Client: Which surface of the target does my antibody Fv cover? The target is large ribosomal subunit protein eL20 from Candidatus Marsarchaeota.

Target sequence: MITQKVFKVAGVMKSSFGWQRFTKYVLAPNEKVALERIYSIIGSKHRLKRFQIKIQEIKPVENTEEIQDPIIRSFVEQKV

Starting antibody: VH: QVQLVQSGAEVKKPGASVKVSCKASGYTFTSYSIHWVRQAPGQGLEWMGEIFPLIGQTNYNEKFKSRVTMTRDTSTSTVYMELSSLRSEDTAVYYCARVYDAEGLNLWGQGTTVTVSS VL: DIQMTQSPSSLSASVGDRVTITCRASQGINKYLAWYQQKPGKAPKLLIYSASKLQTGVPSRFSGSGSGTDFTFTISSLQPEDIATYYCQQNLSATYTFGQGTKLEIK

Structure prediction before any mutation:
Amino acid sequence: MITQKVFKVAGVMKSSFGWQRFTKYVLAPNEKVALERIYSIIGSKHRLKRFQIKIQEIKPVENTEEIQDPIIRSFVEQKV
Amino acid sequence: QVQLVQSGAEVKKPGASVKVSCKASGYTFTSYSIHWVRQAPGQGLEWMGEIFPLIGQTNYNEKFKSRVTMTRDTSTSTVYMELSSLRSEDTAVYYCARVYDAEGLNLWGQGTTVTVSS
Amino acid sequence: DIQMTQSPSSLSASVGDRVTITCRASQGINKYLAWYQQKPGKAPKLLIYSASKLQTGVPSRFSGSGSGTDFTFTISSLQPEDIATYYCQQNLSATYTFGQGTKLEIK
């Protein structure tokens, strides 16, 4: 059984006038899987390649009350 | 305690290279990017680049891109900044700093003085 | 790169004075601006992030405001220990840039 954690990932991504900042929350068992999921989500949604996504921070969320996404929050509260 | 501790002062001749270390302690090393900022005597702060230690991804200021290399060793929680083809105008104090929660550079090393002279 | 221009380059003020320093970005940076204090021989210290938010442990006499291209840093009542050089810095883009600095002295 692989325990999922919520990770906060922050950095900058390419935009039409330069770069814009992002903060995303993802479910993953560890930091490396969280990173791969962030690359996939941002790359698919914004049509960006990895060199256009600069990660500056990745850490587990210890206070689940800071999670704003109700789907992710519900998942954490219902884990088995 | 949370800190960044840098290697000692260096004196170099023009054309040489310098490698400055920055050892992190008291926090999860791989979670935050480490930035390098230099300051020439009597001058302002100049951002040189960053490294994200989890994967070693770097992002350099174009001014230094051809001469700077940033690396890390996760087993010792240490980042390195190497500047090659040194010139007298590279004489400066070199700082490492950590970004936190997009709050800017909230943790700084003590600085490493690099002097380039003939 | 985004250019950051500080005003003034140097400033003299008396203890108790209200001190104002401005910073202008060459293009819009939303609220992604930080202010740093640097005392001689020391590393810079983060005071303000996100244009107006105080870093933990920073006295309330320090404040920041602005968004877009025009930003203001204020010391409401200057203290002797506030003698330093102050820098703004944008952190919107992948390339950080600092203003040229404002040296603050006591009259």

Consultant: Mainly a strand running from Ile53 to Lys59, flanked by a helix carrying Glu31, Lys32 and Leu35 and by strand residues Lys8, Trp19 and Arg21. Target residues have no prefix, while H: and L: mark the heavy and light chains, numbered sequentially rather than by an antibody scheme. Every structure and outcome here is computed, with nothing measured in a lab.

Client: What happens with H:Ser31 to Glu, H:Tyr32 to Phe and H:Gln57 to Thr?

Consultant: That step is predicted to bind worse than the parent sequence, meaning the best design so far. In CDR-H2, H:Gln57 hydrogen-bonds to the backbone of Ile53 and Ile55, whereas the shorter Thr makes no lasting contact. In CDR-H1, H:Glu31 brings its negative charge near the target's Glu31, while Phe keeps Tyr's contacts. The lost bonds and the repulsion are both plausible causes.

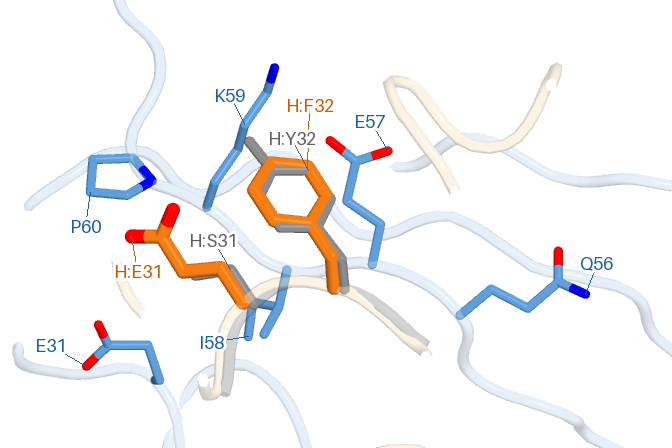
H:Ser31 to Glu and H:Tyr32 to Phe near target Glu31 and Gln56 to Pro60, with old side chains gray, new ones orange and target residues blue. Throughout, dashed lines are the polar contacts of just the one model drawn; the text goes by what most predictions agree on, which may be fewer bonds.

Client: And H:Ser31 to Leu, H:Leu54 to Val, H:Ile55 to Lys and L:Asn91 to Leu?

Consultant: A large predicted loss. The original residues touch Ile58, Glu31 and Lys32, Leu35, and Arg21, respectively. Lys may be a poor partner for hydrophobic Leu35, but the model cannot place this antibody reliably, so no new contacts explain the result.

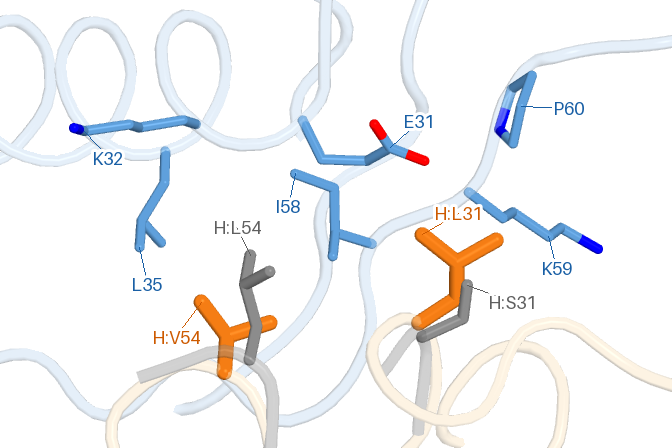
H:Ser31 to Leu and H:Leu54 to Val, with target Glu31, Lys32, Leu35 and Ile58 to Pro60.

Client: What about H:Val99 to Leu?

Consultant: It is predicted to bind better and enters the parent sequence. Val in CDR-H3 only grazes Gln56, while the longer Leu rests against it, probably filling spare room.

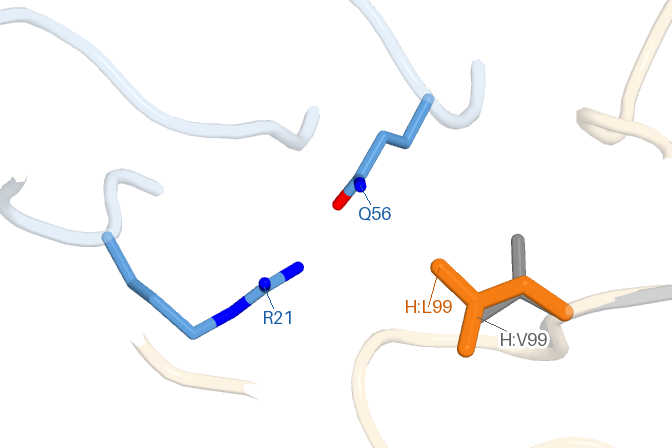
H:Val99 to Leu, with target Arg21 and Gln56.

Client: Next, H:Glu50 to Gln, H:Leu54 to Phe and L:Leu92 to Ala?

Consultant: A predicted gain, so all three carry forward. H:Gln50 keeps the hydrogen bond to Gln56 without a charge. H:Leu54 touches only Leu35 in this parent, whereas the broad Phe ring covers Glu31, Lys32 and Leu35. L:92 is marginal either way. Wider helix coverage may help, but no mutation is isolated.

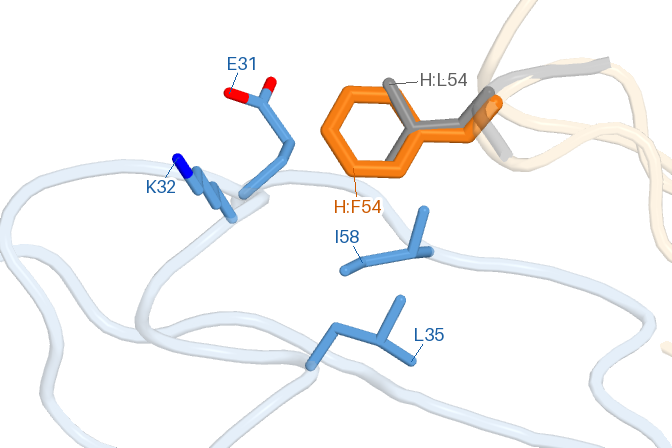
H:Leu54 to Phe, with target Glu31, Lys32, Leu35 and Ile58.

Client: How about H:Tyr32 to Arg, H:Ser33 to Gly and H:Ala102 to Thr?

Consultant: This scores below the parent sequence. Arg gives up Tyr's packing against Glu57 and Lys59, Gly keeps only the backbone bond to Gln56, and Thr loses Ala's backbone bond to Arg21. The H:Gln50 bond to Gln56 and the H:Asp101 salt bridge to Lys8 also vanish, suggesting a generally looser fit.

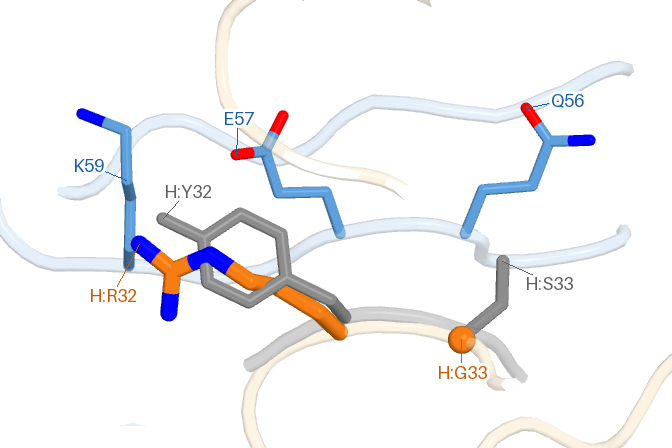
H:Tyr32 to Arg and H:Ser33 to Gly, with target Gln56, Glu57 and Lys59.

Client: H:Tyr100 to Trp?

Consultant: It scores level with the parent sequence, which stays. Tyr just brushes Lys59 and Trp finds no stable partner, so neither ring seems to contribute much.

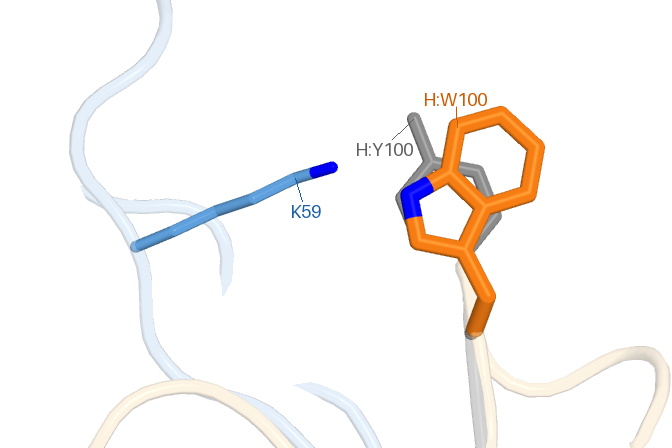
H:Tyr100 to Trp, with target Lys59.

Client: Suppose we take H:Ser31 to Gln, H:Tyr32 to His, H:Asp101 to His and L:Ser93 to Leu.

Consultant: By the model, that is less likely to bind. H:Gln31 and H:His32 gain hydrogen bonds to Glu31 and Glu57, and L:93 stays peripheral. However, H:His101 lacks Asp's salt bridges to Lys8 and Lys59, which may outweigh the new bonds.

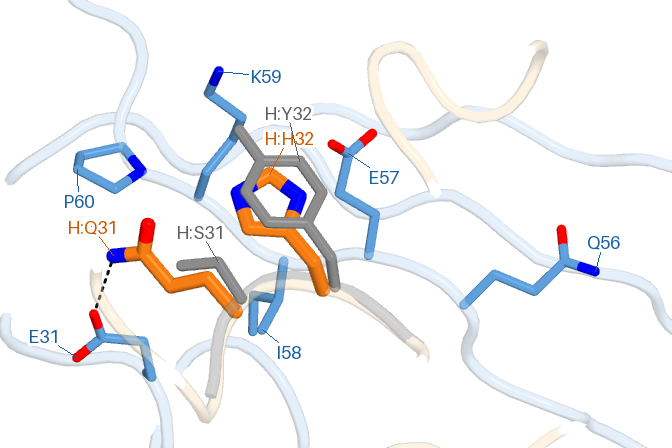
H:Ser31 to Gln and H:Tyr32 to His, with target Glu31 and Gln56 to Pro60.

Client: What does L:Tyr32 to Phe do?

Consultant: It is predicted to be tolerated, with no gain to keep. Both rings lie against Arg21, so this CDR-L1 hydroxyl looks dispensable.

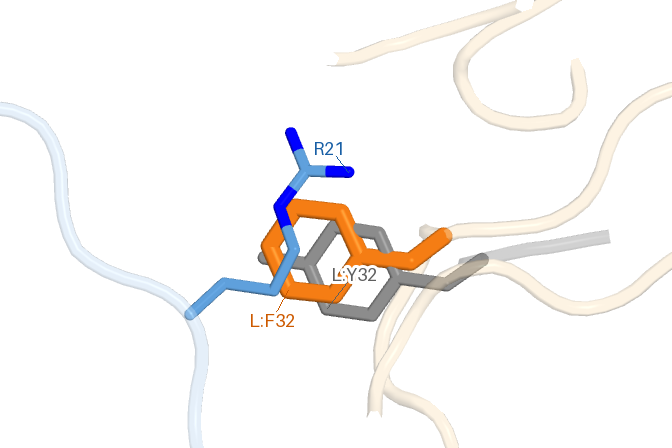
L:Tyr32 to Phe, with target Arg21.

Client: And L:Tyr32 to His?

Consultant: Predicted binding is about the same, so Tyr stays. His still lies against Arg21 and adds a hydrogen bond to it. An extra bond need not help, perhaps because it replaces one to water.

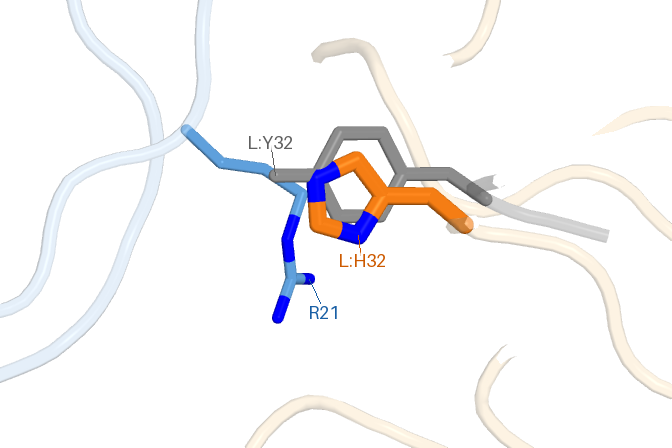
L:Tyr32 to His, with target Arg21.

Client: Then H:Ser31 to Asp, H:Phe52 to Tyr, H:Ala102 to Glu and L:Ala94 to Val?

Consultant: This step is predicted to bind far worse. H:Asp31 sits near the like-charged Glu31, H:Glu102 loses the backbone bond to Arg21, and H:Gln50 releases Gln56. H:Tyr52 adds a bond to the Ile58 backbone and L:Val94 reaches Val12 as well as Trp19, yet the combination still suffers.

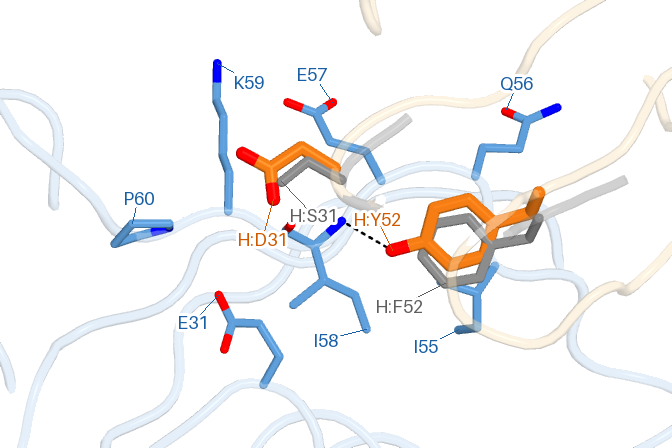
H:Phe52 to Tyr and H:Ser31 to Asp, with target Glu31 and Ile55 to Pro60.

Client: What of H:Tyr32 to Gln, H:Asp101 to Arg, H:Ala102 to Leu and L:Tyr32 to Phe?

Consultant: Together they are predicted to be damaging. H:Arg101 replaces the salt bridges with a positive charge near Lys59. H:Gln32 bonds to Glu57, and H:Leu102 gains packing on Ala10, Gly11, Arg21 and Gln56. The light-chain mutation is neutral alone, and I suspect the charge reversal, though it is not isolated.

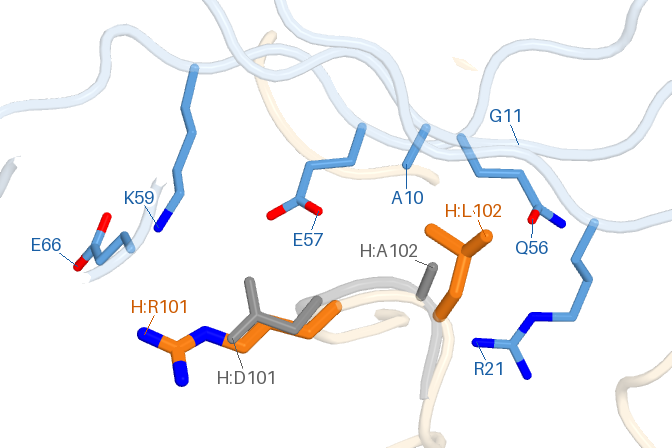
H:Ala102 to Leu and H:Asp101 to Arg, with target Ala10, Gly11, Arg21, Gln56, Glu57, Lys59 and Glu66.

Client: Consider H:Phe52 to Asn, H:Asn59 to Lys, H:Ala102 to Gly and L:Ala94 to Ser.

Consultant: They score far below the parent sequence. H:Phe52 lies along Ile55 to Ile58, and Asn trades that broad contact for a bond to the Ile55 backbone. H:Lys59 loosens contact with Lys54, and Gly loses the Arg21 bond, although L:Ser94 gains one to Trp19. Removing the ring is plausibly a major cost.

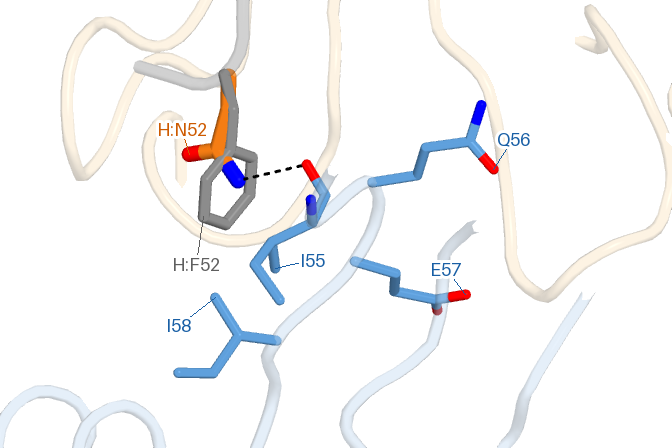
H:Phe52 to Asn, with target Ile55 to Ile58.

Client: H:Ser33 to Ala?

Consultant: The prediction is essentially unchanged, and Ser remains. Ala preserves both the backbone bond and the packing with Gln56, so the hydroxyl appears unnecessary.

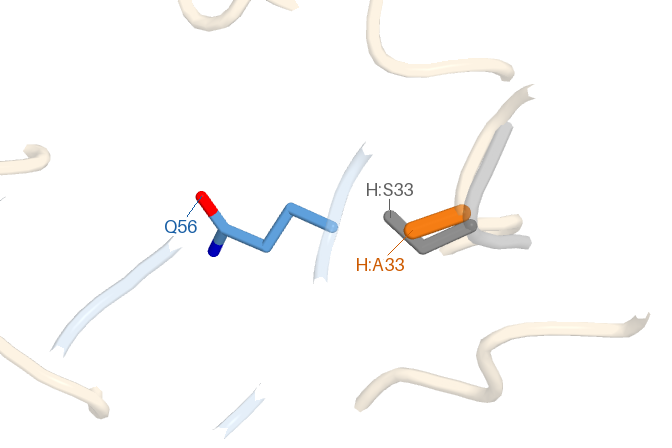
H:Ser33 to Ala, with target Gln56.

Client: How do H:Ser31 to Arg, H:Asn59 to Thr, H:Tyr100 to Arg and L:Tyr96 to Gln fare?

Consultant: The set is predicted to be advantageous and joins the parent sequence. H:Arg31 keeps the backbone pairing with Ile58 and lays its long side chain against Lys59 and Pro60. The rest looks unfavorable: H:Thr59 hardly reaches Lys54, L:Gln96 loses a bond to Gln56, H:Arg100 nears positive Lys59, and H:Asp101 loses its bridge to that lysine. The contacts do not fully explain the gain.

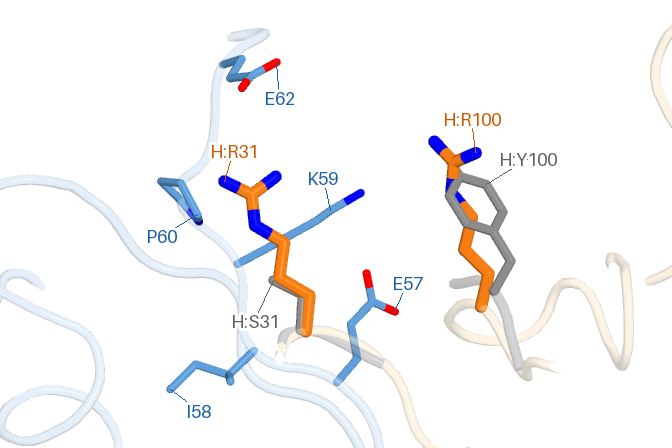
H:Ser31 to Arg and H:Tyr100 to Arg, with target Glu57 to Pro60 and Glu62.

Client: And H:Phe52 to Tyr alone?

Consultant: It is predicted to bind worse, so Phe stays. Tyr keeps the same packing and adds a bond to the Ile58 backbone, so the contacts show no obvious fault. Since Asn also appears in a lower-scoring design, this site may prefer a wholly nonpolar ring.

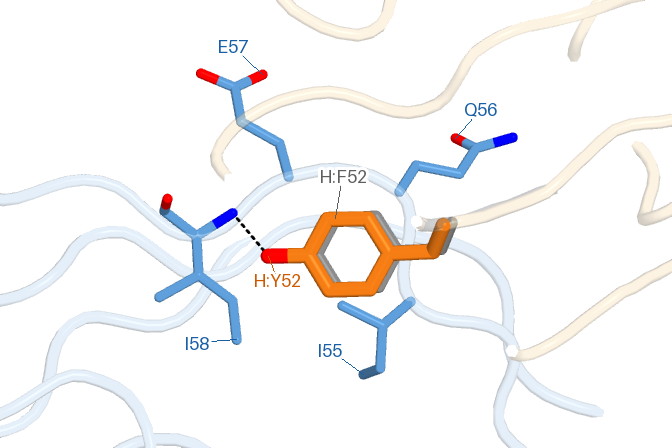
H:Phe52 to Tyr, with target Ile55 to Ile58.

Client: Which design is best overall?

Consultant: The one combining H:Arg31, H:Gln50, H:Phe54, H:Thr59, H:Leu99, H:Arg100, L:Ala92 and L:Gln96. It is predicted to bind far better than the start, with a confidently modelled interface.

Its sequence is: VH: QVQLVQSGAEVKKPGASVKVSCKASGYTFTRYSIHWVRQAPGQGLEWMGQIFPFIGQTTYNEKFKSRVTMTRDTSTSTVYMELSSLRSEDTAVYYCARLRDAEGLNLWGQGTTVTVSS VL: DIQMTQSPSSLSASVGDRVTITCRASQGINKYLAWYQQKPGKAPKLLIYSASKLQTGVPSRFSGSGSGTDFTFTISSLQPEDIATYYCQQNASATQTFGQGTKLEIK

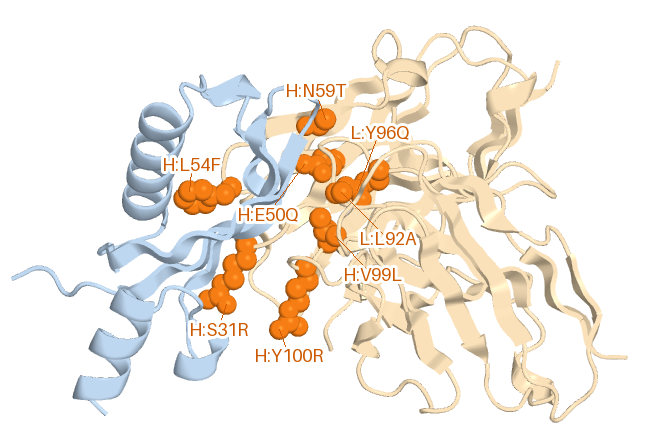
The whole final complex, with the target pale blue, the binder pale orange and side chains that differ from the start as orange spheres.

Client: So what does this target want from a binder?

Consultant: The predictions favor gripping the Ile53 to Pro60 strand through backbone pairing at H:31 and H:33, hydrogen bonds from Gln at H:50 and H:57, and nonpolar packing from H:Phe52 and H:Leu99. The best design also sets H:Phe54 and H:Ile55 against the helix, H:Asp101 against Lys8, L:Asn91 beside Arg21 and L:Ala94 against Trp19. Ser or Ala suits H:33, and Tyr, Phe or His suits L:32.

They disfavor Tyr at H:52. Less certainly, because these mutations come in groups, they argue against Asn there, acids at H:31, shortening H:Gln57, and replacing H:Tyr32, H:Asp101 or H:Ala102. Extra hydrogen bonds alone bring no predicted gain here.